The target is an HNH endonuclease family protein from Kocuria palustris.

Target sequence: MIPSRTPRAIAAIAVAAVALTGCQATDLSDMLGAETTAPGQDAAAGAGTIDPAAVAAQLEQIPVAEETDADYDREADYGEGWDTLPNGCDVRNTVLARDMAETELDTDGCTVLAGTLHDAYSGATIDFTRGSAPGESDAVQIDHLISLSEAHDSGAAEWPQQQREAFAQDMTNLIAVDGPTNNAKGAKDAGQWLPPNDAYLCSYIAGQVQVKAEYGLSMDAAEAQRITEILDHC

Starting minibinder: MSSSLAGLSPEERVEFARLRARGKFLARVALKRLEHMSLEKQDALADLAEEIVRHFKEVQAGKNPGALQQFKEKVDEFGEVLQ

Structure prediction before any mutation:
């Protein structure tokens, strides 16, 4: 006999998860492991725009504090590689399929063989072809919108190991982007680096705020000031 | 607006943010594991989830000076039951 869950327990725990996000999301499928939206995307905001009032409300939840100087070891603290999800697809291919247009999948239904990336960071259009040759798979990288190093300095060092590992795989903090532009970003926060694509600036800072608010990470004063300045023109 | 959080010290604001994130994480883990738990454990987690939301809103409202500690206690209890 398969044990059942009480409807009350599902509702109460899901309400807690939603309430603690500080947004008015009512889509329980996101809380139960359904498809995850891209960073800075809000289906209610409309194409190419954000909801500045919602972003401002999230920004107010984020404490302003100086970065810490905790020891950082990416693999030990955050794990290696990309997890395989319950459906059998890994995180990298899931993000590629989410973020690219006109994708061609392999027979496994997971592996992205080809597609077109309209790169949010640079504004360029990049043709993706899976392969080991230069300019093939390595032309598109999966970026942590809030880098693992930045998260570590902003509070993640204090998390339990399991929470850090979950953060590293959270697709709301992952985006497929142009490799060279991602290398220029590195581990910089929004006070230090902004994407050269002006059309993406509002979405970029919305994603920065969304992830930091969700995970209880802090911002330094310069970072918070820069985000506020951009938001005022969104 | 941020009037609810204006009464918290900088250290309390950091702690509140961390507890909020921990509570969200634990709730998501609980939802994924719920069908494998006894009904008694499910009910205990449901009670704690309701208390977590209540105290979270009290912290946001800024009207109860002990609300942050109560929020912390319920998040911690939720984690203990979930183990």
């Amino acid at each position: 006999m398969i044990p059942s869950r009480t409807p009350r327990a599902i509702a109460a725990i899901a309400v807690a998860a939603v309430a603690l996000t500080g947004c008015q999301a009512t889509d329980l499928s996101d809380m139960l492991g359904a498809e995850t939206t891209a960073p800075g995307q809000d289906a209610a905001a409309g194409a190419g725009t954000i909801d500045p009032a919602a972003v401002a409300a999230q920004l107010e939840q984020i404490p302003v504090a100086e970065e810490t100087d905790a020891d950082y070891d990416r693999e030990a603290d955050y794990g290696e590689g990309w997890d395989t999800l319950p459906n059998g697809c890994d995180v990298r291919n899931t993000v590629l399929a989410r973020d690219m247009a006109e994708t061609e999948l392999d027979t496994d239904g997971c592996t992205v063989l080809a597609g077109t990336l309209h790169d949010a960071y640079s504004g360029a259009t990049i043709d993706f072809t899976r392969g080991s040759a230069p300019g093939e798979s390595d032309a598109v990288q999966i970026d942590h919108l809030i880098s693992l190093s930045e998260a570590h300095d902003s509070g993640a060092a204090e998390w339990p190991q399991q929470q850090r590992e979950a953060f590293a795989q959270d697709m709301t903090n992952l985006i497929a982007v142009d490799g060279p532009t991602n290398n220029a970003k590195g581990a910089k926060d929004a006070g230090q680096w902004l994407p050269p694509n002006d059309a993406y600036l509002c979405s970029y800072i919305a994603g920065q705020v969304q992830v930091k608010a969700e995970y209880g990470l802090s911002m330094d004063a310069a970072e918070a000031q820069r985000i506020t300045e951009i938001l005022d023109h969104c | 607006m941020s009037s609810s959080l204006a009464g918290l010290s900088p250290e309390e604001r950091v702690e509140f943010a961390r507890l909020r994130a921990r509570g969200k994480f634990l709730a998501r883990v609980a939802l994924k594991r719920l069908e494998h738990m006894s009904l008694e454990k499910q009910d205990a987690l449901a009670d704690l989830a309701e208390e977590i939301v209540r105290h979270f809103k009290e912290v946001q409202a800024g009207k109860n000076p002990g609300a942050l500690q109560q929020f912390k206690e319920k998040v911690d209890e939720f984690g203990e039951v979930l183990q």

All structures and binding outcomes here come from computer prediction, not from measurement.

What happens when the binder's first helix changes from V to Q at position 14? Predicted affinity decreases. Both side chains rest against the target's P63, but a proline ring is largely nonpolar and probably suits compact valine better than a polar amide. Elsewhere, the binder's L31 loses contact with the target's L32. The starting design remains the baseline.

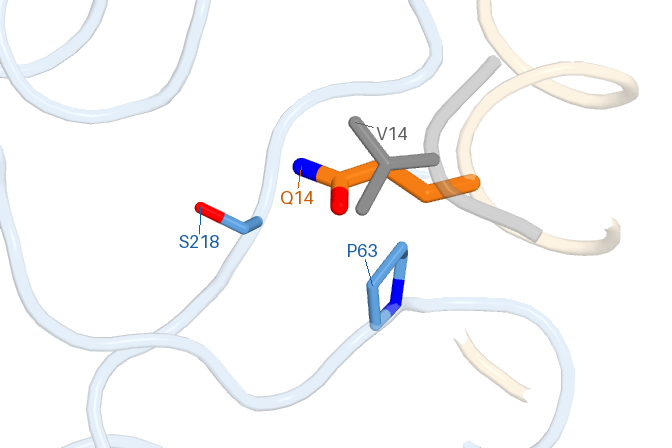
V to Q at position 14 near target P63 and S218, with the old side chain gray, the new one orange and target residues blue. The close-ups each come from a single predicted structure, whose polar contacts are dashed; the text goes by what most predictions agree on, which may be fewer bonds.

How does F to L at position 25, further along that helix, fare? The mutation is predicted to weaken binding. F25 lies against the target's Q162, Q163 and A166, whereas with leucine the binder cannot be placed reliably. Leucine is also hydrophobic, so the broad, flat face of the ring may be what counts here. Phenylalanine stays.

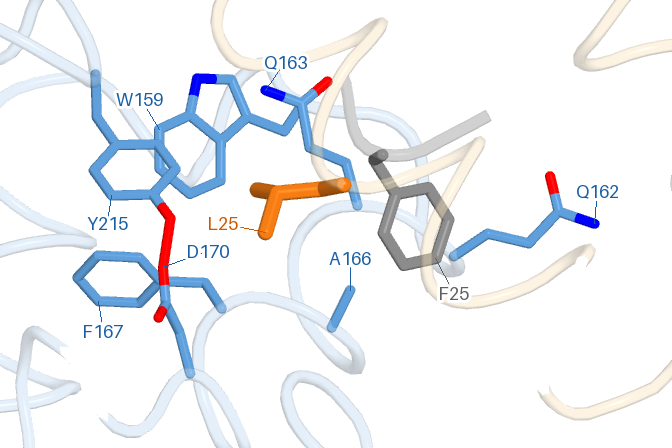
F to L at position 25, with target residues including Q162, Q163, A166 and Y215.

What about R to K at position 20, also in the first helix? This step is a predicted loss. The binder's R20 leans on the target's L20 and hydrogen-bonds to its backbone, while the lysine variant has no dependable docked position. Both are positively charged, which suggests that arginine's longer reach or multiple hydrogen-bond donors matter. The baseline is unchanged.

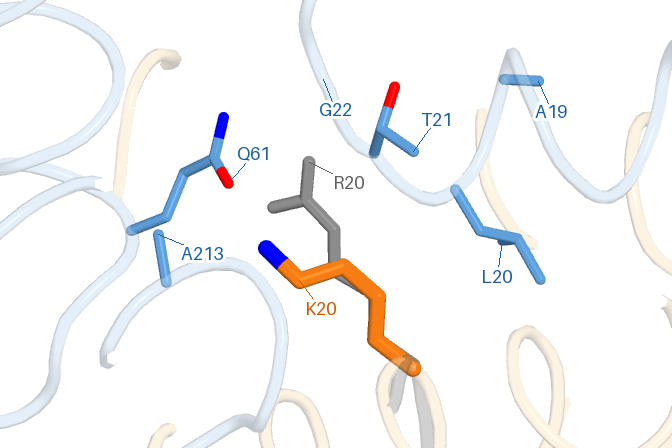
R to K at position 20, with the variant laid onto the earlier pose near target L20, T21 and A213.

What does K to L at position 24, one helical turn away, do? The modelled interaction gets much stronger. Lysine touches the target's L20, T21 and E214 and hydrogen-bonds to the E214 backbone. Leucine gives up that bond and settles against the target's A17 and L20, while the binder's R20 gains a hydrogen bond to the backbone of target A213.

A likely reading is that leucine matches this nonpolar surface without the cost of pulling a charged group away from water, and the extra arginine bond may help too. This design becomes the baseline.

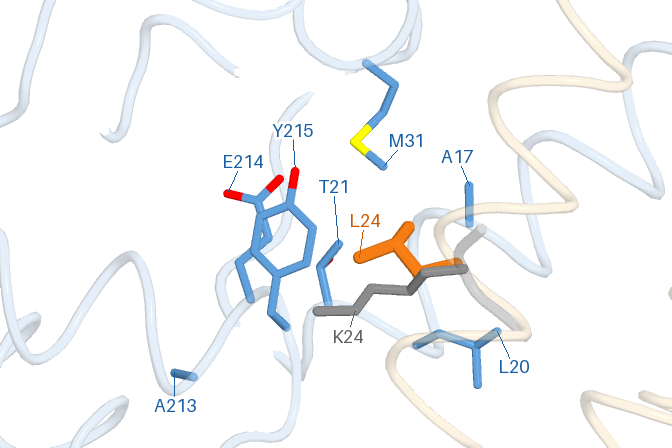
K to L at position 24, with target residues including A17, L20, T21 and E214.

Does D to E at position 43, in the binder's second helix, make a difference? Predicted affinity stays about the same. In this comparison, both acids only graze the target's R8. The extra methylene keeps the charge and creates no firmer contact, so the baseline keeps aspartate.

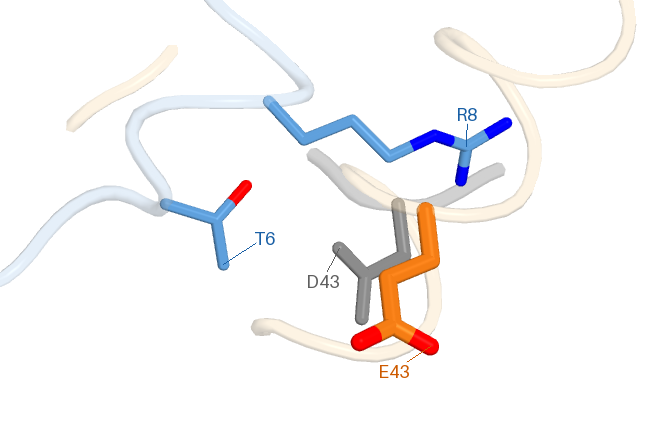
D to E at position 43, beside target T6 and R8.

How does R to K at position 20 behave with L24 in the binder? It is predicted to destabilize the complex. Arginine now hydrogen-bonds to the backbones of target L20 and A213. Lysine still touches the target's L20, but trades both bonds for one to the target's Q61. Its single amino group seems unable to bridge two parts of the target as arginine's guanidinium group does. Arginine is retained.

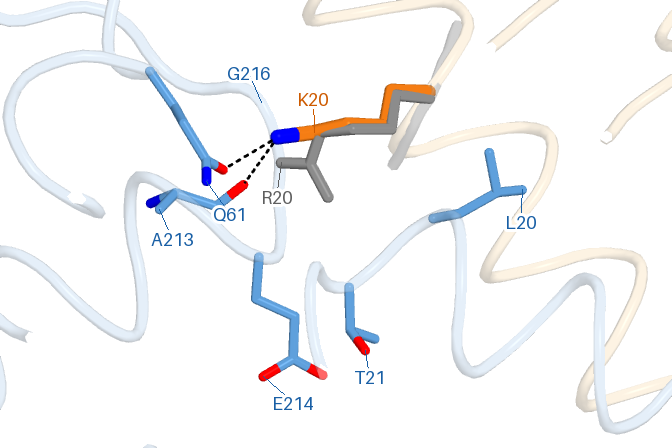
R to K at position 20 in the L24 design, with target residues including L20, Q61 and A213.

What comes of reversing a charge, with E to R at position 35? The modelled interaction is essentially unchanged. In the baseline, this first-helix glutamate just brushes the target's S4, and arginine finds no consistent partner. The position appears too peripheral for its charge to matter much, and the mutation is not carried forward.

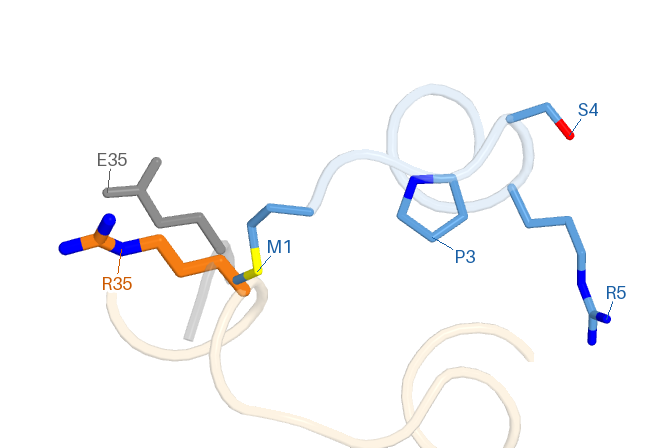
E to R at position 35, near target M1, P3, S4 and R5.

And the opposite reversal, R to E at position 22 in the same helix? Predicted affinity increases. Either side chain sits against the target's P160, so the contacts do not explain the gain. A change in the wider electrostatics or within the binder's own helix is possible, but speculative. The new baseline carries both E22 and L24.

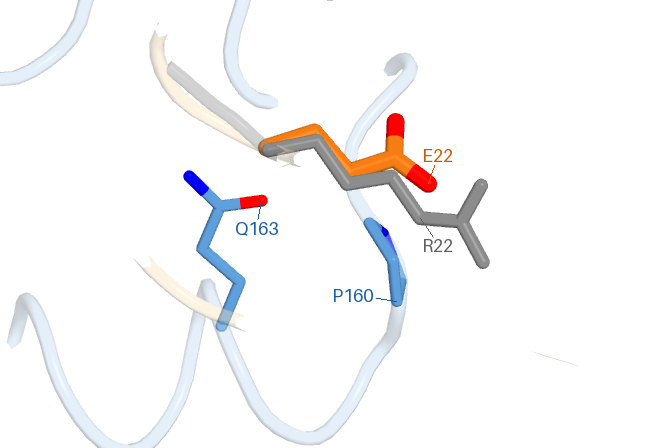
R to E at position 22, beside target P160 and Q163.

What is the effect of A to S at position 17, in the first helix? There is no clear predicted gain or loss. The binder's alanine nestles against the target's P63 and G216. Serine preserves both contacts and adds a hydrogen bond to the G216 backbone. That bond may only repay the cost of taking a hydroxyl out of water, so an extra polar contact need not be an improvement. Alanine stays.

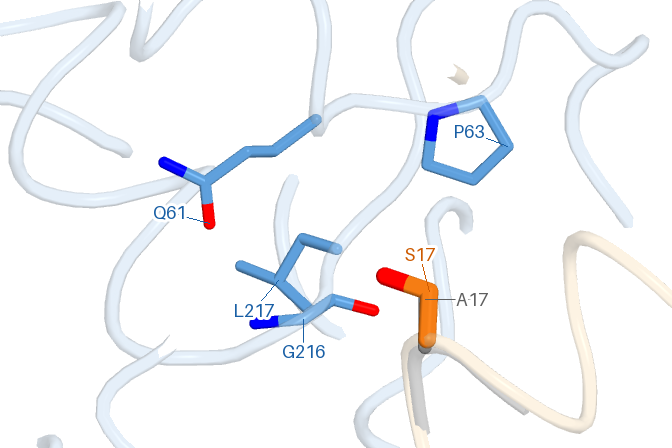
A to S at position 17, with target Q61, P63, G216 and L217.

Where does F to N at position 25 lead? It is predicted to weaken binding sharply. The binder shifts, and asparagine ends up against the target's T94 and M171, in place of the ring's contacts with Q162, Q163 and A166. The binder's V14 and A17 also leave the target's P63, and binder A17 loses target G216. Together with the leucine result, this suggests that the aromatic ring helps hold the whole first helix in place. The baseline keeps F25.

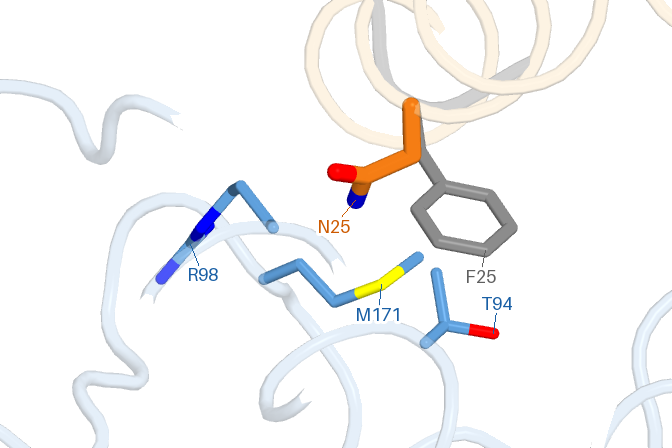
F to N at position 25, with the old binder laid onto the new pose near target T94, R98 and M171.

What follows from A to L at position 21, in the middle of the first helix? The result is a large predicted loss. Alanine fits against the target's Y215, whereas leucine sits in a shifted binder and scarcely reaches the target's D170. The binder's V14 and A17 lose their contacts in the P63 and G216 region, although its L34, E35 and Q42 pick up the target's R5. The space beside Y215 probably has room for a methyl group but not a branched chain. Alanine remains.

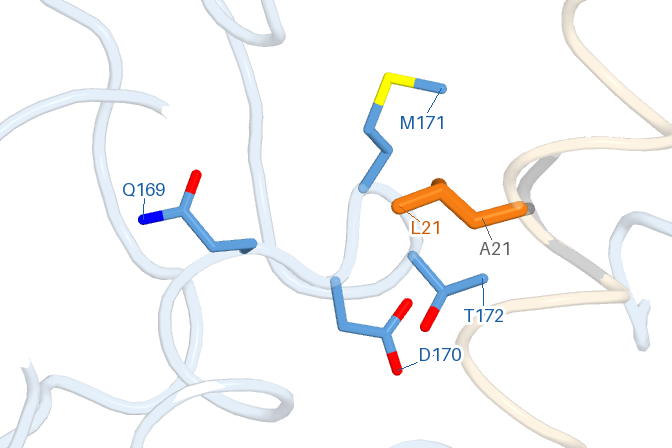
A to L at position 21, with the old binder laid onto the new pose near target Q169, D170, M171 and T172.

How does the complex respond to A to G at position 17? Predicted affinity decreases steeply. With the binder's methyl group gone, contact with the target's P63 disappears and only a faint touch on G216 remains. A new contact between binder L31 and target L32 does not make up for it. Alanine and serine both have a side-chain carbon to fill this spot, which may be why they perform alike, and glycine also tends to loosen helices. The baseline stands.

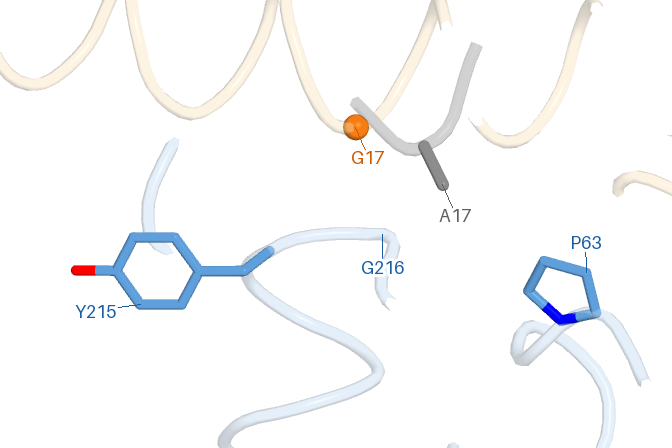
A to G at position 17, with target P63, Y215 and G216.

What does R to L at position 20 bring? The modelled interaction gets much weaker. In the current baseline, arginine hydrogen-bonds to the backbones of target L20, A213 and E214. A leucine side chain can make none of these bonds, and no trustworthy arrangement of the complex emerges. Along with the lysine steps, this points to a need for arginine's hydrogen-bonding pattern, which neither charge nor nonpolar bulk replaces. R20 stays in the binder.

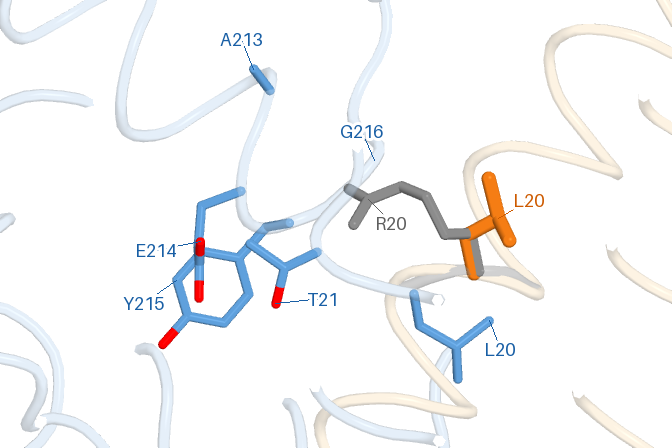
R to L at position 20, with the variant laid onto the earlier pose near target residues including L20, A213 and E214.

How does I to F at position 52, in the second helix, play out? Predicted affinity barely moves. Isoleucine contacts the target's L20, and the larger ring reaches the target's A16 as well. Around it, binder E50 gains contact with target A12, but the binder's A49, V53 and F71 lose the target's A12, V15 and L20, respectively. The added bulk seems to redistribute the packing without improving it, and isoleucine is kept.

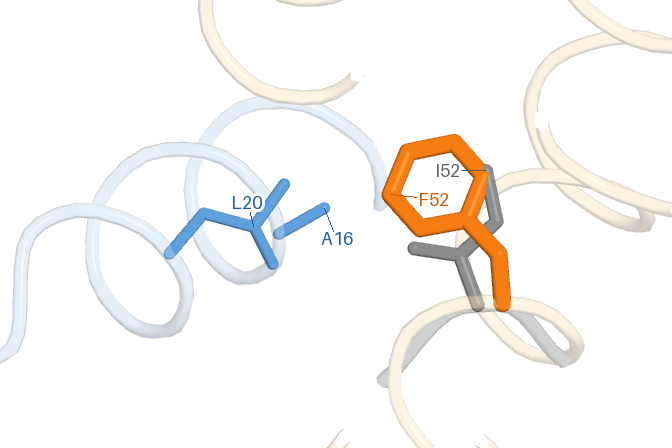
I to F at position 52, against target A16 and L20.

What changes with L to M at position 39, also in the second helix? The predicted stability of the complex is about the same. Leucine skims the target's R5, and flexible methionine skims P3, S4 and R5. Meanwhile, the binder's Q42 loses its hydrogen bond to the target's T6. These glancing contacts near the target's N-terminus appear to count for little, and the baseline keeps leucine.

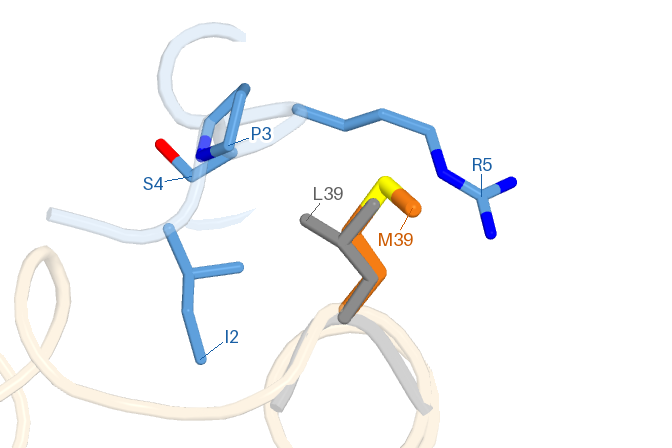
L to M at position 39, near target I2, P3, S4 and R5.

What about L to M at position 34, in the first helix? The modelled interaction is neither clearly stronger nor weaker. Leucine lies against the target's A9, I10 and I13, while methionine keeps only A9. The contacts do not explain why so little changes, though the position may simply tolerate another nonpolar side chain. The mutation is not adopted.

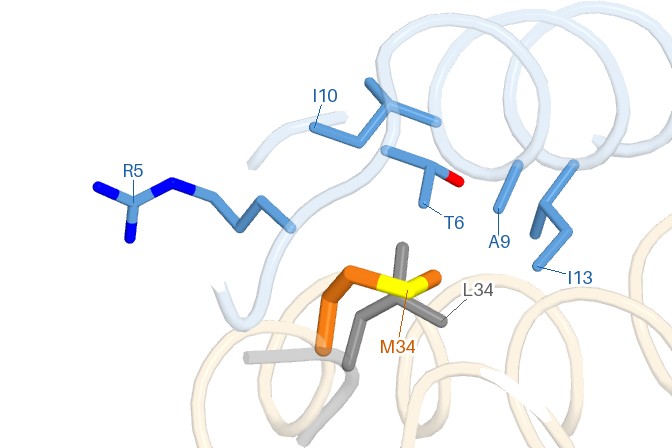
L to M at position 34, with target residues including A9, I10 and I13.

The best design overall carries two mutations, K to L at position 24 and R to E at position 22. It is predicted to bind much more strongly than the starting design, and its interface is modelled with confidence.

Final minibinder: MSSSLAGLSPEERVEFARLRAEGLFLARVALKRLEHMSLEKQDALADLAEEIVRHFKEVQAGKNPGALQQFKEKVDEFGEVLQ

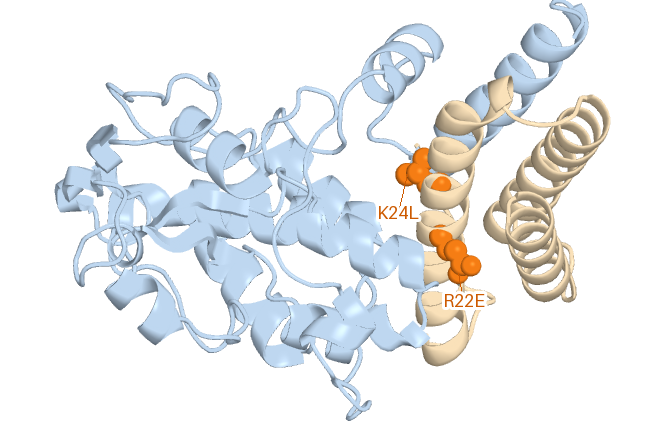
The final complex, with the target pale blue, the binder pale orange and the side chains that differ from the start as orange spheres.

For this target, the predictions favor a closely fitted first helix. It needs arginine at position 20 to reach the backbones of target L20, A213 and E214, and phenylalanine at 25 to cover target Q162, Q163 and A166. Leucine is preferred to lysine at 24, against the target's A17. Small side chains suit the tight spots: valine at 14 beside target P63, alanine or serine at 17 beside target P63 and G216, and alanine at 21 beside target Y215. Glutamate is favored over arginine at 22, for reasons that remain unclear.

The rest of the modelled interface mostly wraps the target's alanine-rich N-terminal helix with nonpolar side chains, including the binder's L31, L34, I52, V53, F56, F71 and F78. The binder's D43, D47 and E50 form salt bridges with target R8, and binder R28 pairs with target E214. Most of these positions were never varied, so their importance is inferred from the structure alone.

The predictions argue against glutamine at binder position 14, glycine at 17, lysine or leucine at 20, a bulky side chain at 21, and giving up the ring at 25. The mutations tried at 34, 35, 39, 43 and 52 are tolerated but offer no predicted gain.